Design review of a minibinder against FlgF

The target was the flagellar basal-body rod protein FlgF from Verrucomicrobiota.

Target sequence: MNVSLYHAAAGLTAADRWQEVIGENMAGSSIPGFKRQDLSFSAIQAGMMQPGAQAGSRPQPFAIPKAGVTTNYTPGELRFSGAKTDVALEGGGFFAVQLPDGNTGYTRDGEFKVSVAGQLVTKQGFPVLGSNGPIQLDPRNPNAISISAKGEIAQGIDVKGSLKIVSFDDPQKLTQAGGGMYLATHPEIHRSDEPNAVVRQGYVESSNTTPLAEMANMMSAMRTFETNQRMIQLHDERLNRAISELGSTS

Starting binder sequence: MSESGEDRKERKKEYKAAKERFLKRLSKNLEILEEFIKEADDSDGDKEEGEEMEAPLGPLKSRKEELESR

The predicted pose of the binder on its target:
């Protein structure tokens, strides 16, 4: 009896969470190197749908925790842009940038530009970090920037530094900070230099989702919400009828 | 186990709040999608891509209106 109502209520919560994730994915779909988030309901949702007692080691919380949201790190396609300050990572790793609060941020978005002071910066103006701190170019040097496959940056023969490219043992512990930026604030996260970093100058990594792909998910989330809403409404109608029939037989 | 009248009233309030939250998120997402379609048209770039996004937009809006009316 209450199984259908319990299942439907969890389904409404799941559909709302799914719509939230879709919005974040669409907003990020134009950001180079953006990695979509996926919703997972497998074992946790099956346990919540069973009526009665939880029997075993698995916790039986009614609300589905955000722990069912995972980041999909499937690489996006590389696109040639031709811009000398655009870079993409072929394979794993993240660019390191300096955030305004002094902490280090991590991103796959390699659409960089050169500030008026000659620093390599992100679109938001955050300094891109090299092995020895922010990368400083010479604004008087007429040679175009060149970036090697290992991330070495030069203007002609003048080597200016190397991109700091970081890998994580468990990237699922990264926190999204918006705008394609990740934070490594989890106490158990371990970072290291990416040993097999491959950098492609003049390329931009596409997001691994598109607005069109997310539209199909929007329809599915709406259908999920409607289905569970309908089940709750039908349950309430059956209960009201049963109560009225008992009252009339008094 | 029977559900009290106050429990039913509280559940209906939670359902209404959940519906309002879902519709608000859906409206925001449709605005984002419409911006992508507008940018595709304005760029003189890939109008075919803009048309692919526009085709499912109508069904999405219609389904949102149906949900609002329930």
């Amino acid at each position: 009896m209450n199984v259908s109502l319990y299942h439907a209520a969890a389904g409404l919560t799941a559909a709302d969470r799914w719509q939230e994730v879709i919005g974040e994915n669409m907003a990020g779909s134009s950001i180079p190197g953006f990695k979509r988030q996926d919703l997972s309901f497998s074992a946790i949702q099956a346990g919540m749908m069973q009526p009665g007692a939880q029997a075993g080691s698995r916790p039986q919380p009614f609300a589905i925790p955000k722990a069912g949201v995972t980041t999909n790190y499937t690489p996006g396609e590389l696109r040639f842009s031709g811009a000398k300050t655009d870079v993409a990572l072929e394979g794993g790793g993240f660019f390191a940038v300096q955030l305004p609060d002094g902490n280090t941020g991590y991103t796959r978005d390699g659409e960089f530009k050169v500030s008026v002071a000659g620093q390599l910066v992100t679109k938001q103006g955050f300094p891109v970090l090299g092995s020895n701190g922010p990368i400083q170019l010479d604004p008087r040097n007429p040679n175009a920037i060149s970036i090697s496959a290992k991330g070495e940056i030069a203007q002609g023969i003048d080597v200016k530094g190397s991109l700091k490219i970081v890998s994580f043992d468990d990237p699922q512990k990264l926190t999204q900070a918006g705008g394609g930026m990740y934070l490594a604030t989890h106490p158990e996260i371990h970072r290291s230099d990416e040993p097999n970093a491959v950098v492609r100058q003049g390329y931009v990594e596409s997001s691994n989702t598109t607005p069109l792909a997310e539209m199909a998910n929007m329809m599915s989330a709406m259908r999920t919400f409607e289905t569970n809403q309908r089940m709750i409404q039908l349950h309430d109608e059956r209960l009201n009828r049963a109560i009225s029939e008992l009252g009339s037989t008094s | 186990m029977s559900e009290s009248g106050e429990d039913r009233k509280e559940r209906k309030k939670e359902y209404k709040a959940a519906k309002e939250r879902f519709l608000k998120r859906l409206s925001k997402n449709l605005e984002i999608l419409e911006e992508f379609i507008k940018e595709a048209d304005d760029s003189d770039g890939d109008k075919e891509e803009g048309e692919e996004m526009e085709a499912p937009l109508g069904p999405l809006k219609s389904r949102k209106e149906e949900l609002e009316s329930r």

All structures and all effects of sequence changes described here were predicted by computation, not measured.

1. The first mutant combined Lys12Arg and Asn29Met in the binder's first helix. Lys12 had grazed target Asp236, while Asn29 had hydrogen-bonded to the backbone of target Gln19 and rested against Met26 and Met218. Swapping in these edits left a much weaker predicted binder than the starting design, which remained the baseline. Arg12 formed a salt bridge with Asp236, and Met29 reached target Ile22 and Gly23 but gave up the hydrogen bond. Position 29 may have needed a small amide.

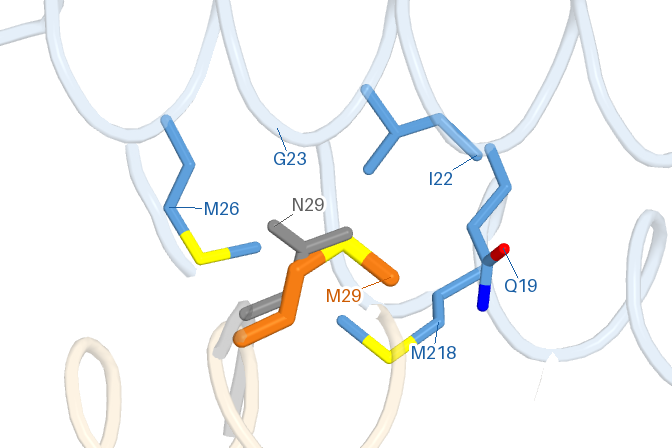
Asn29Met beside target Gln19, Ile22, Gly23, Met26 and Met218, with the old side chain gray, the new one orange and target residues blue. Here and below, any dashes link polar atoms that lie close in one sampled model; only those that persist from model to model count as bonds in the text.

2. Next came Phe36Leu in the first helix and Lys64Asn in the second. Phe36 had lain against target Pro211, and Lys64 had only brushed Met222. Following these edits, the target was predicted to be bound less well than by the baseline. Leu36 kept Pro211 and added target Met26, while Asn64 stayed marginal. Binder Leu30 lost Met218, so the smaller side chain at 36 may have unsettled nearby packing.

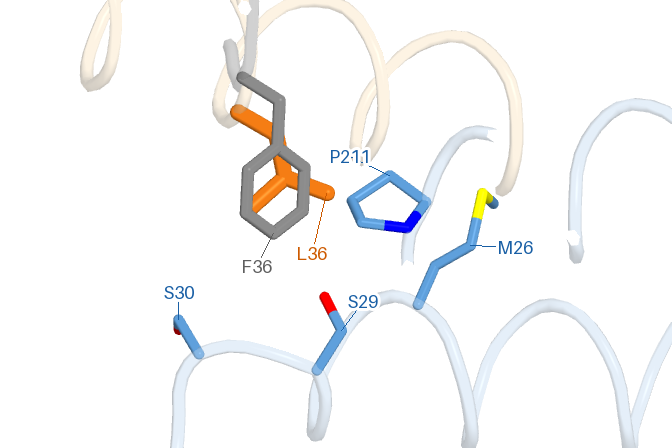
Phe36Leu with target Met26, Ser29, Ser30 and Pro211.

3. Arg21Gln was paired with Asn29Gln. Arg21 had formed a salt bridge with target Asp16, and Asn29 had bonded to the Gln19 backbone. The binder bearing both edits stuck to the target less well than the baseline in the prediction. Gln21 lost the salt bridge, whereas Gln29 kept the hydrogen bond and added target Ile22. Either the missing charge or the longer amide could have been responsible.

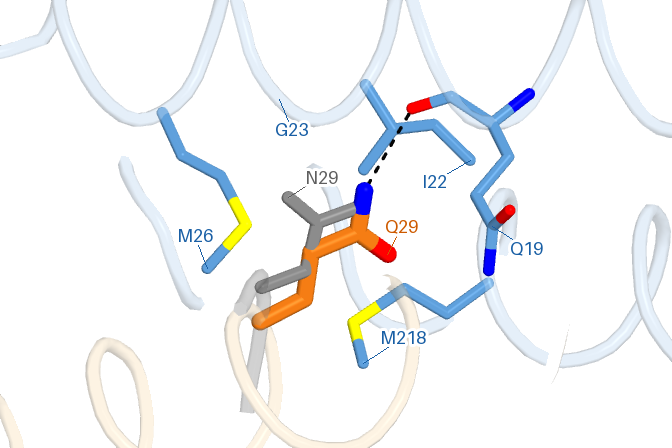
Asn29Gln among target Gln19, Ile22, Gly23, Met26 and Met218.

4. This mutant carried Arg8Asn and Phe22Lys. Arg8 had hydrogen-bonded to target Asn240, and Phe22 had sat between target helices, touching Ala15, Asp16, Gln19, Ala221, Met222 and Phe225. Set against the baseline, its predicted binding was far inferior. No reliable bound arrangement emerged. Burying a charge in the ring's largely nonpolar pocket was the likelier cause, although the edits were not separated.

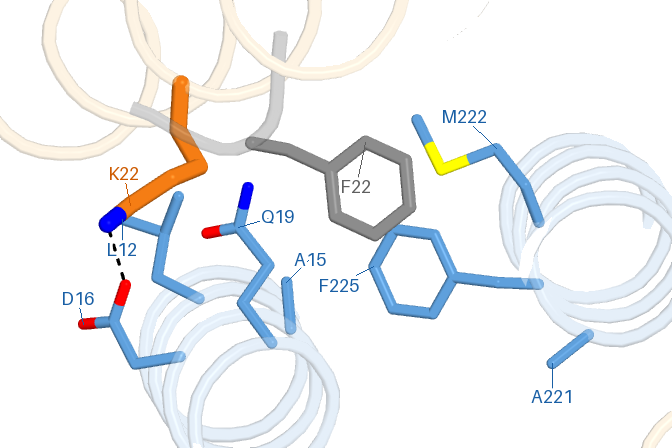
Phe22Lys with target Leu12, Ala15, Asp16, Gln19, Ala221, Met222 and Phe225.

5. Phe22Leu came with Lys64Gly. Phe22 had occupied the pocket by target Met222 and Phe225, and Lys64 had scarcely reached Met222. With these edits present, the binder's predicted hold loosened sharply. Again the model could not place it with confidence. Leucine may have been too small for the pocket, and glycine may also have destabilized the second helix.

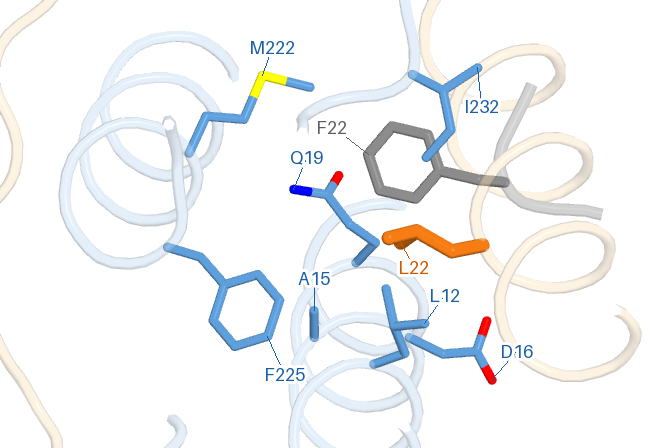
Phe22Leu with target Leu12, Ala15, Asp16, Gln19, Met222, Phe225 and Ile232.

6. Arg21Glu and Ile32Leu changed the residues that had paired with target Asp16 and leaned on target Met26, respectively. Carrying both, the binder was predicted to bind much like the baseline, which was retained. Leu32 kept Met26 and added Ala27, while Glu21 put a negative charge near Asp16. Tolerance of that reversal suggested that the salt bridge mattered little, perhaps because binder Arg25 also paired with Asp16.

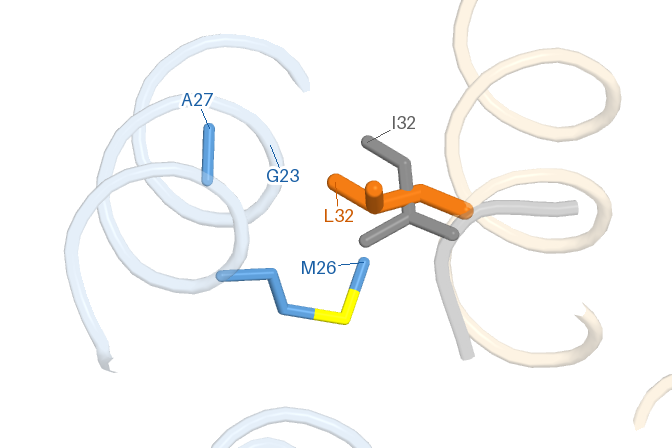
Ile32Leu beside target Gly23, Met26 and Ala27.

7. The edits here were Tyr15Phe and Arg21Lys. Tyr15 had made glancing contact with target Leu12, and Arg21 had bridged to Asp16. Swapping them in left an about equally good predicted binder, and neither was kept. Phe15 settled against target Leu12 and Ile232, and Lys21 preserved the salt bridge. Both edits were conservative, which probably explained the lack of change.

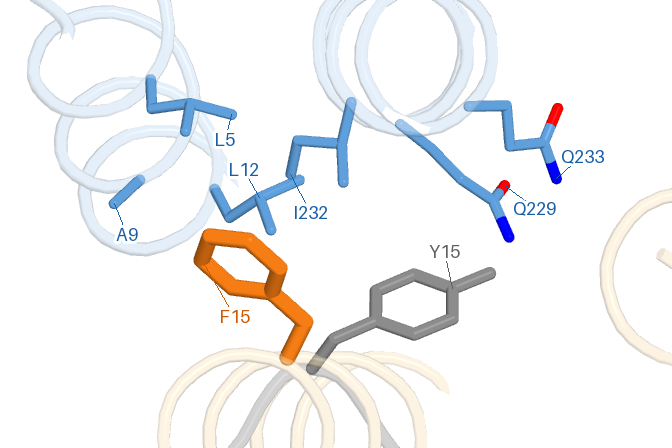
Tyr15Phe with target Leu5, Ala9, Leu12, Gln229, Ile232 and Gln233.

8. Asn29Gln returned, now with Lys64Arg. Asn29 had touched target Gln19, Met26 and Met218, while Lys64 had skirted Met222. Following these edits, the target was bound worse than by the baseline, according to the model. Gln29 kept the backbone hydrogen bond and gained target Ile22 but lost Met218, and Arg64 remained peripheral. Both mutants with Gln29 had now slipped, suggesting that side-chain length mattered as well as the bond.

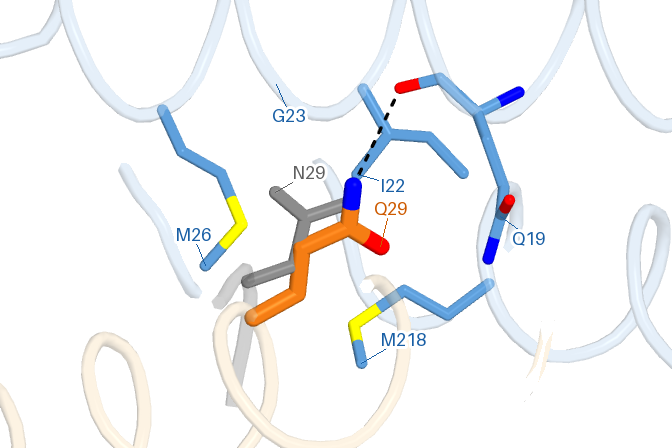
Asn29Gln with target Gln19, Ile22, Gly23, Met26 and Met218.

9. Asn29Asp was combined with Arg63Asn. Asn29 had bonded to the target's Gln19 backbone. Arg63, in the second helix, had stretched across target Met219 and Met222 to pair with Glu226, close to the like-charged Arg223. The binder bearing these edits was predicted to stick far less well than the baseline. Asp29, unable to donate a side-chain hydrogen bond, lost Gln19, and Asn63 reached only Met222. A charge beside methionines at 29 and reduced coverage at 63 could both have contributed.

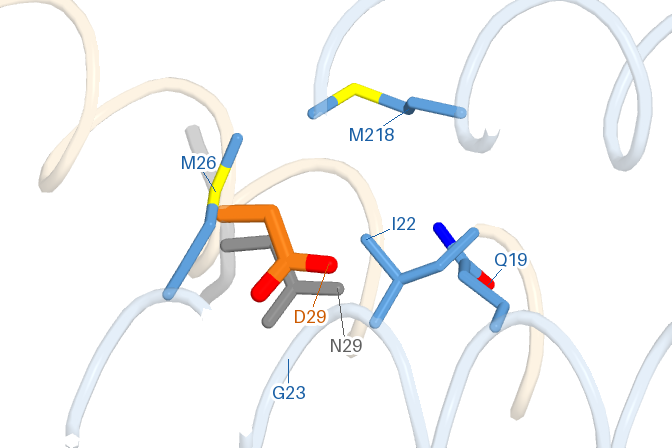
Asn29Asp among target Gln19, Ile22, Gly23, Met26 and Met218.

10. Arg63Lys and Leu67Lys both fell in the second helix, where Arg63 had covered target Met219, Met222 and Glu226, and Leu67 had met Phe225. Compared with the baseline, this mutant's computed binding was far inferior. It had no dependable docked position. Lysines may have suited this nonpolar stretch poorly, particularly in place of a leucine facing an aromatic ring.

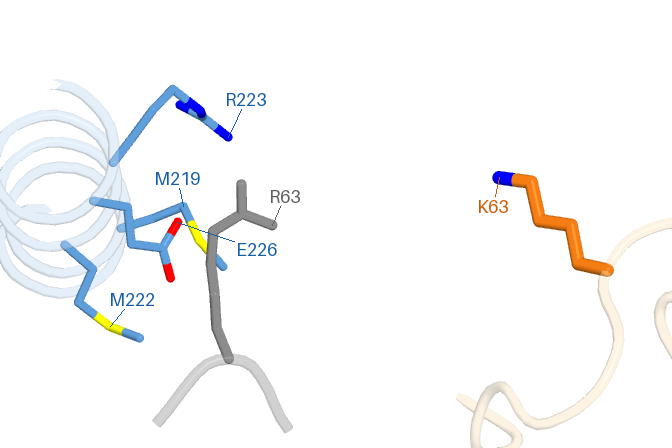
Arg63Lys laid onto the earlier design's pose, with target Met219, Met222, Arg223 and Glu226.

11. This mutant joined Arg8Gln with Leu26Ala. Arg8 had bonded to target Asn240, and Leu26 had pressed against Gln19 and Met222. With both edits present, the predicted hold loosened. Gln8 kept the Asn240 bond and added another to the Asp236 backbone, but Ala26 hardly reached Gln19, Met218 or Met222. A gap in the middle of the interface probably cost more than a bond near its edge returned.

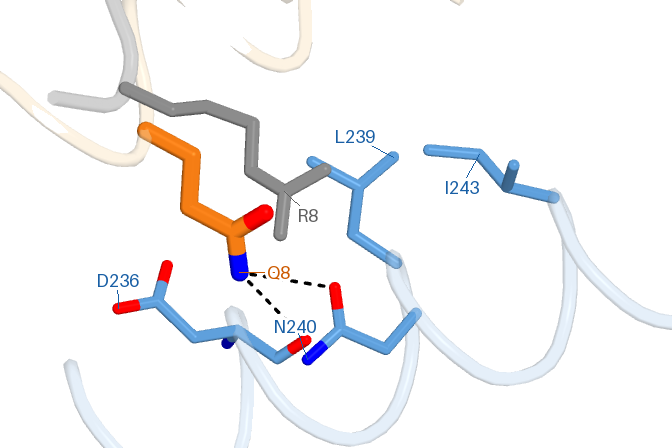
Arg8Gln beside target Asp236, Leu239, Asn240 and Ile243.

12. Tyr15Leu was paired with Leu26Phe. Tyr15 had brushed target Leu12, and Leu26 had contacted Gln19 and Met222. Carrying these edits, the binder was predicted to bind better, and it became the baseline. Leu15 met target Ile232, while Phe26 kept the leucine's partners and added Met218. Flexible methionines pack well around aromatic rings, and fuller packing at 26 would fit the loss seen with alanine, although Leu15 may have shared the credit.

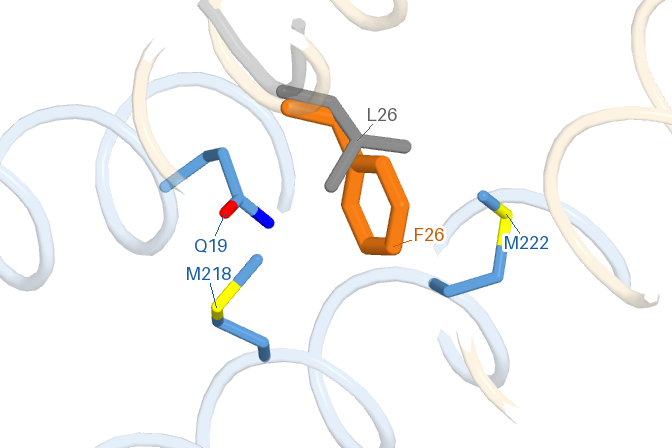
Leu26Phe against target Gln19, Met218 and Met222.

13. Ala18Lys and Arg63Met were made on this new baseline. Ala18 had touched target Phe225, and Arg63 had lain over Met219 and Met222 while pairing with Glu226. Swapping in the pair left a stronger predicted binder, and both edits were carried forward. Lys18 ran along target Leu12 and hydrogen-bonded to Thr13. Met63 gave up the salt bridge but covered both methionines and Arg223. A long, uncharged side chain plausibly preserved packing without repelling Arg223, though its effect was not isolated from that of Lys18.

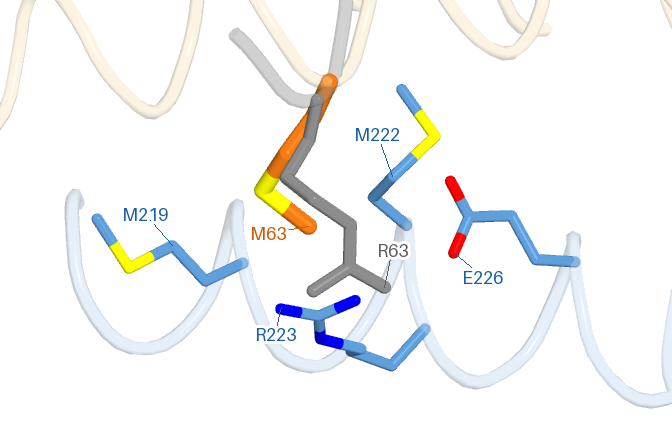
Arg63Met with target Met219, Met222, Arg223 and Glu226.

14. Next were Ser4Ala, in the binder's N-terminal loop, and Glu66Arg, in its second helix. Ser4 had made no lasting target contact, and Glu66 had sat near the like-charged target Glu226. Following these edits, the target was predicted to be bound about as well as by the baseline, which stayed in place. Ala4 grazed Ile243, and Arg66 formed a salt bridge with Glu226. Water may have screened this pair enough to leave little gain.

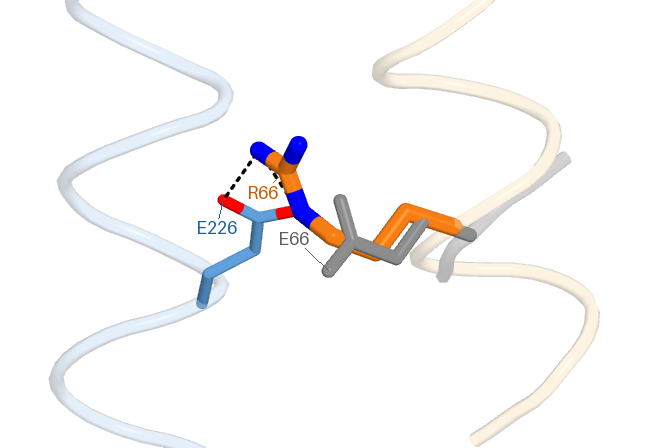
Glu66Arg beside target Glu226.

15. Phe22Pro was combined with Ile32Lys. Phe22 had filled the pocket by target Ala221, Met222 and Phe225, and Ile32 had rested on Met26. The binder bearing these edits stuck far less well than the baseline in the prediction. No convincing complex was obtained. Proline removed the ring and probably distorted the first helix, while lysine brought a charge to a nonpolar contact.

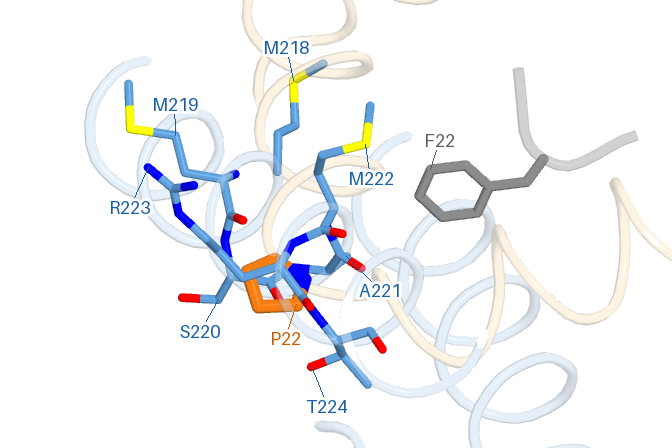
Phe22Pro laid onto the earlier design's pose, with target Met218 through Thr224.

16. Phe36Val came with Leu67Trp. Phe36 had touched target Met26 and Pro211, and Leu67 had touched Met222 and Phe225. Set against the baseline, this mutant's predicted binding was inferior. Val36 kept only Pro211, whereas Trp67 retained its partners, added Glu226 and hydrogen-bonded to Gln229. As with leucine earlier, losing the ring at 36 may have hurt, though a cost from the bulky tryptophan could not be excluded.

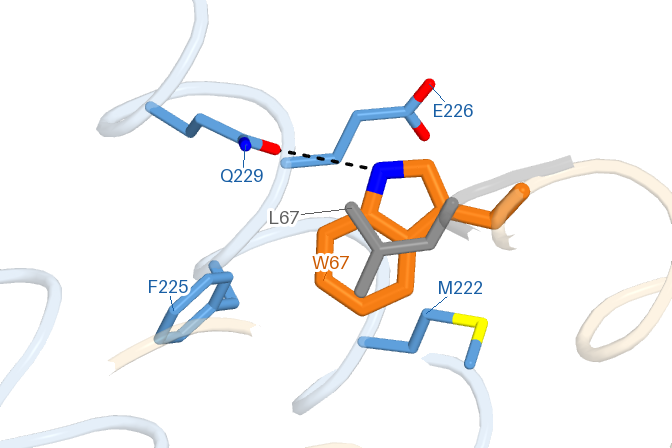
Leu67Trp with target Met222, Phe225, Glu226 and Gln229.

The best design overall was mutant 13, which carried Tyr15Leu, Ala18Lys, Leu26Phe and Arg63Met. It was predicted to bind better than the starting design, with a confidently modelled interface.

Final binder sequence: MSESGEDRKERKKELKAKKERFLKRFSKNLEILEEFIKEADDSDGDKEEGEEMEAPLGPLKSMKEELESR

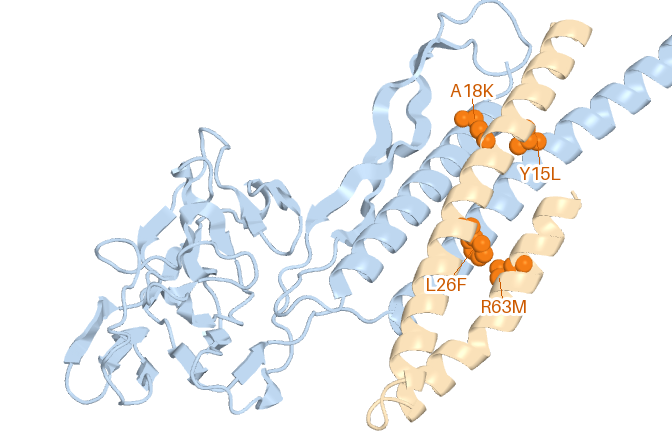
The final complex, with the target pale blue, the binder pale orange and side chains that differ from the start as orange spheres.

The predictions favored a binder that covered the target's nonpolar strip of Pro211, Met215, Met218, Met219, Met222 and Phe225, along with neighbouring Met26. On the binder, that meant phenylalanine at 22, 26 and 36, supported by hydrophobic side chains at 30, 32, 33, 53, 56, 60 and 67. Position 63 did best with a long, uncharged methionine, and 29 with asparagine bonded to the target's Gln19 backbone. Leu15 and Lys18 accompanied the gains, but edits always came in pairs, so individual credit remained uncertain.

Binder Arg11 and Arg25 paired with acidic target residues in both the starting and final designs, but were never varied. Losing the salt bridge at 21 or adding one at 66 made little apparent difference. The predictions argued against replacing Phe22 or Asn29, shrinking 26, 36 or 63, and putting lysine at the nonpolar contacts made by 32 and 67.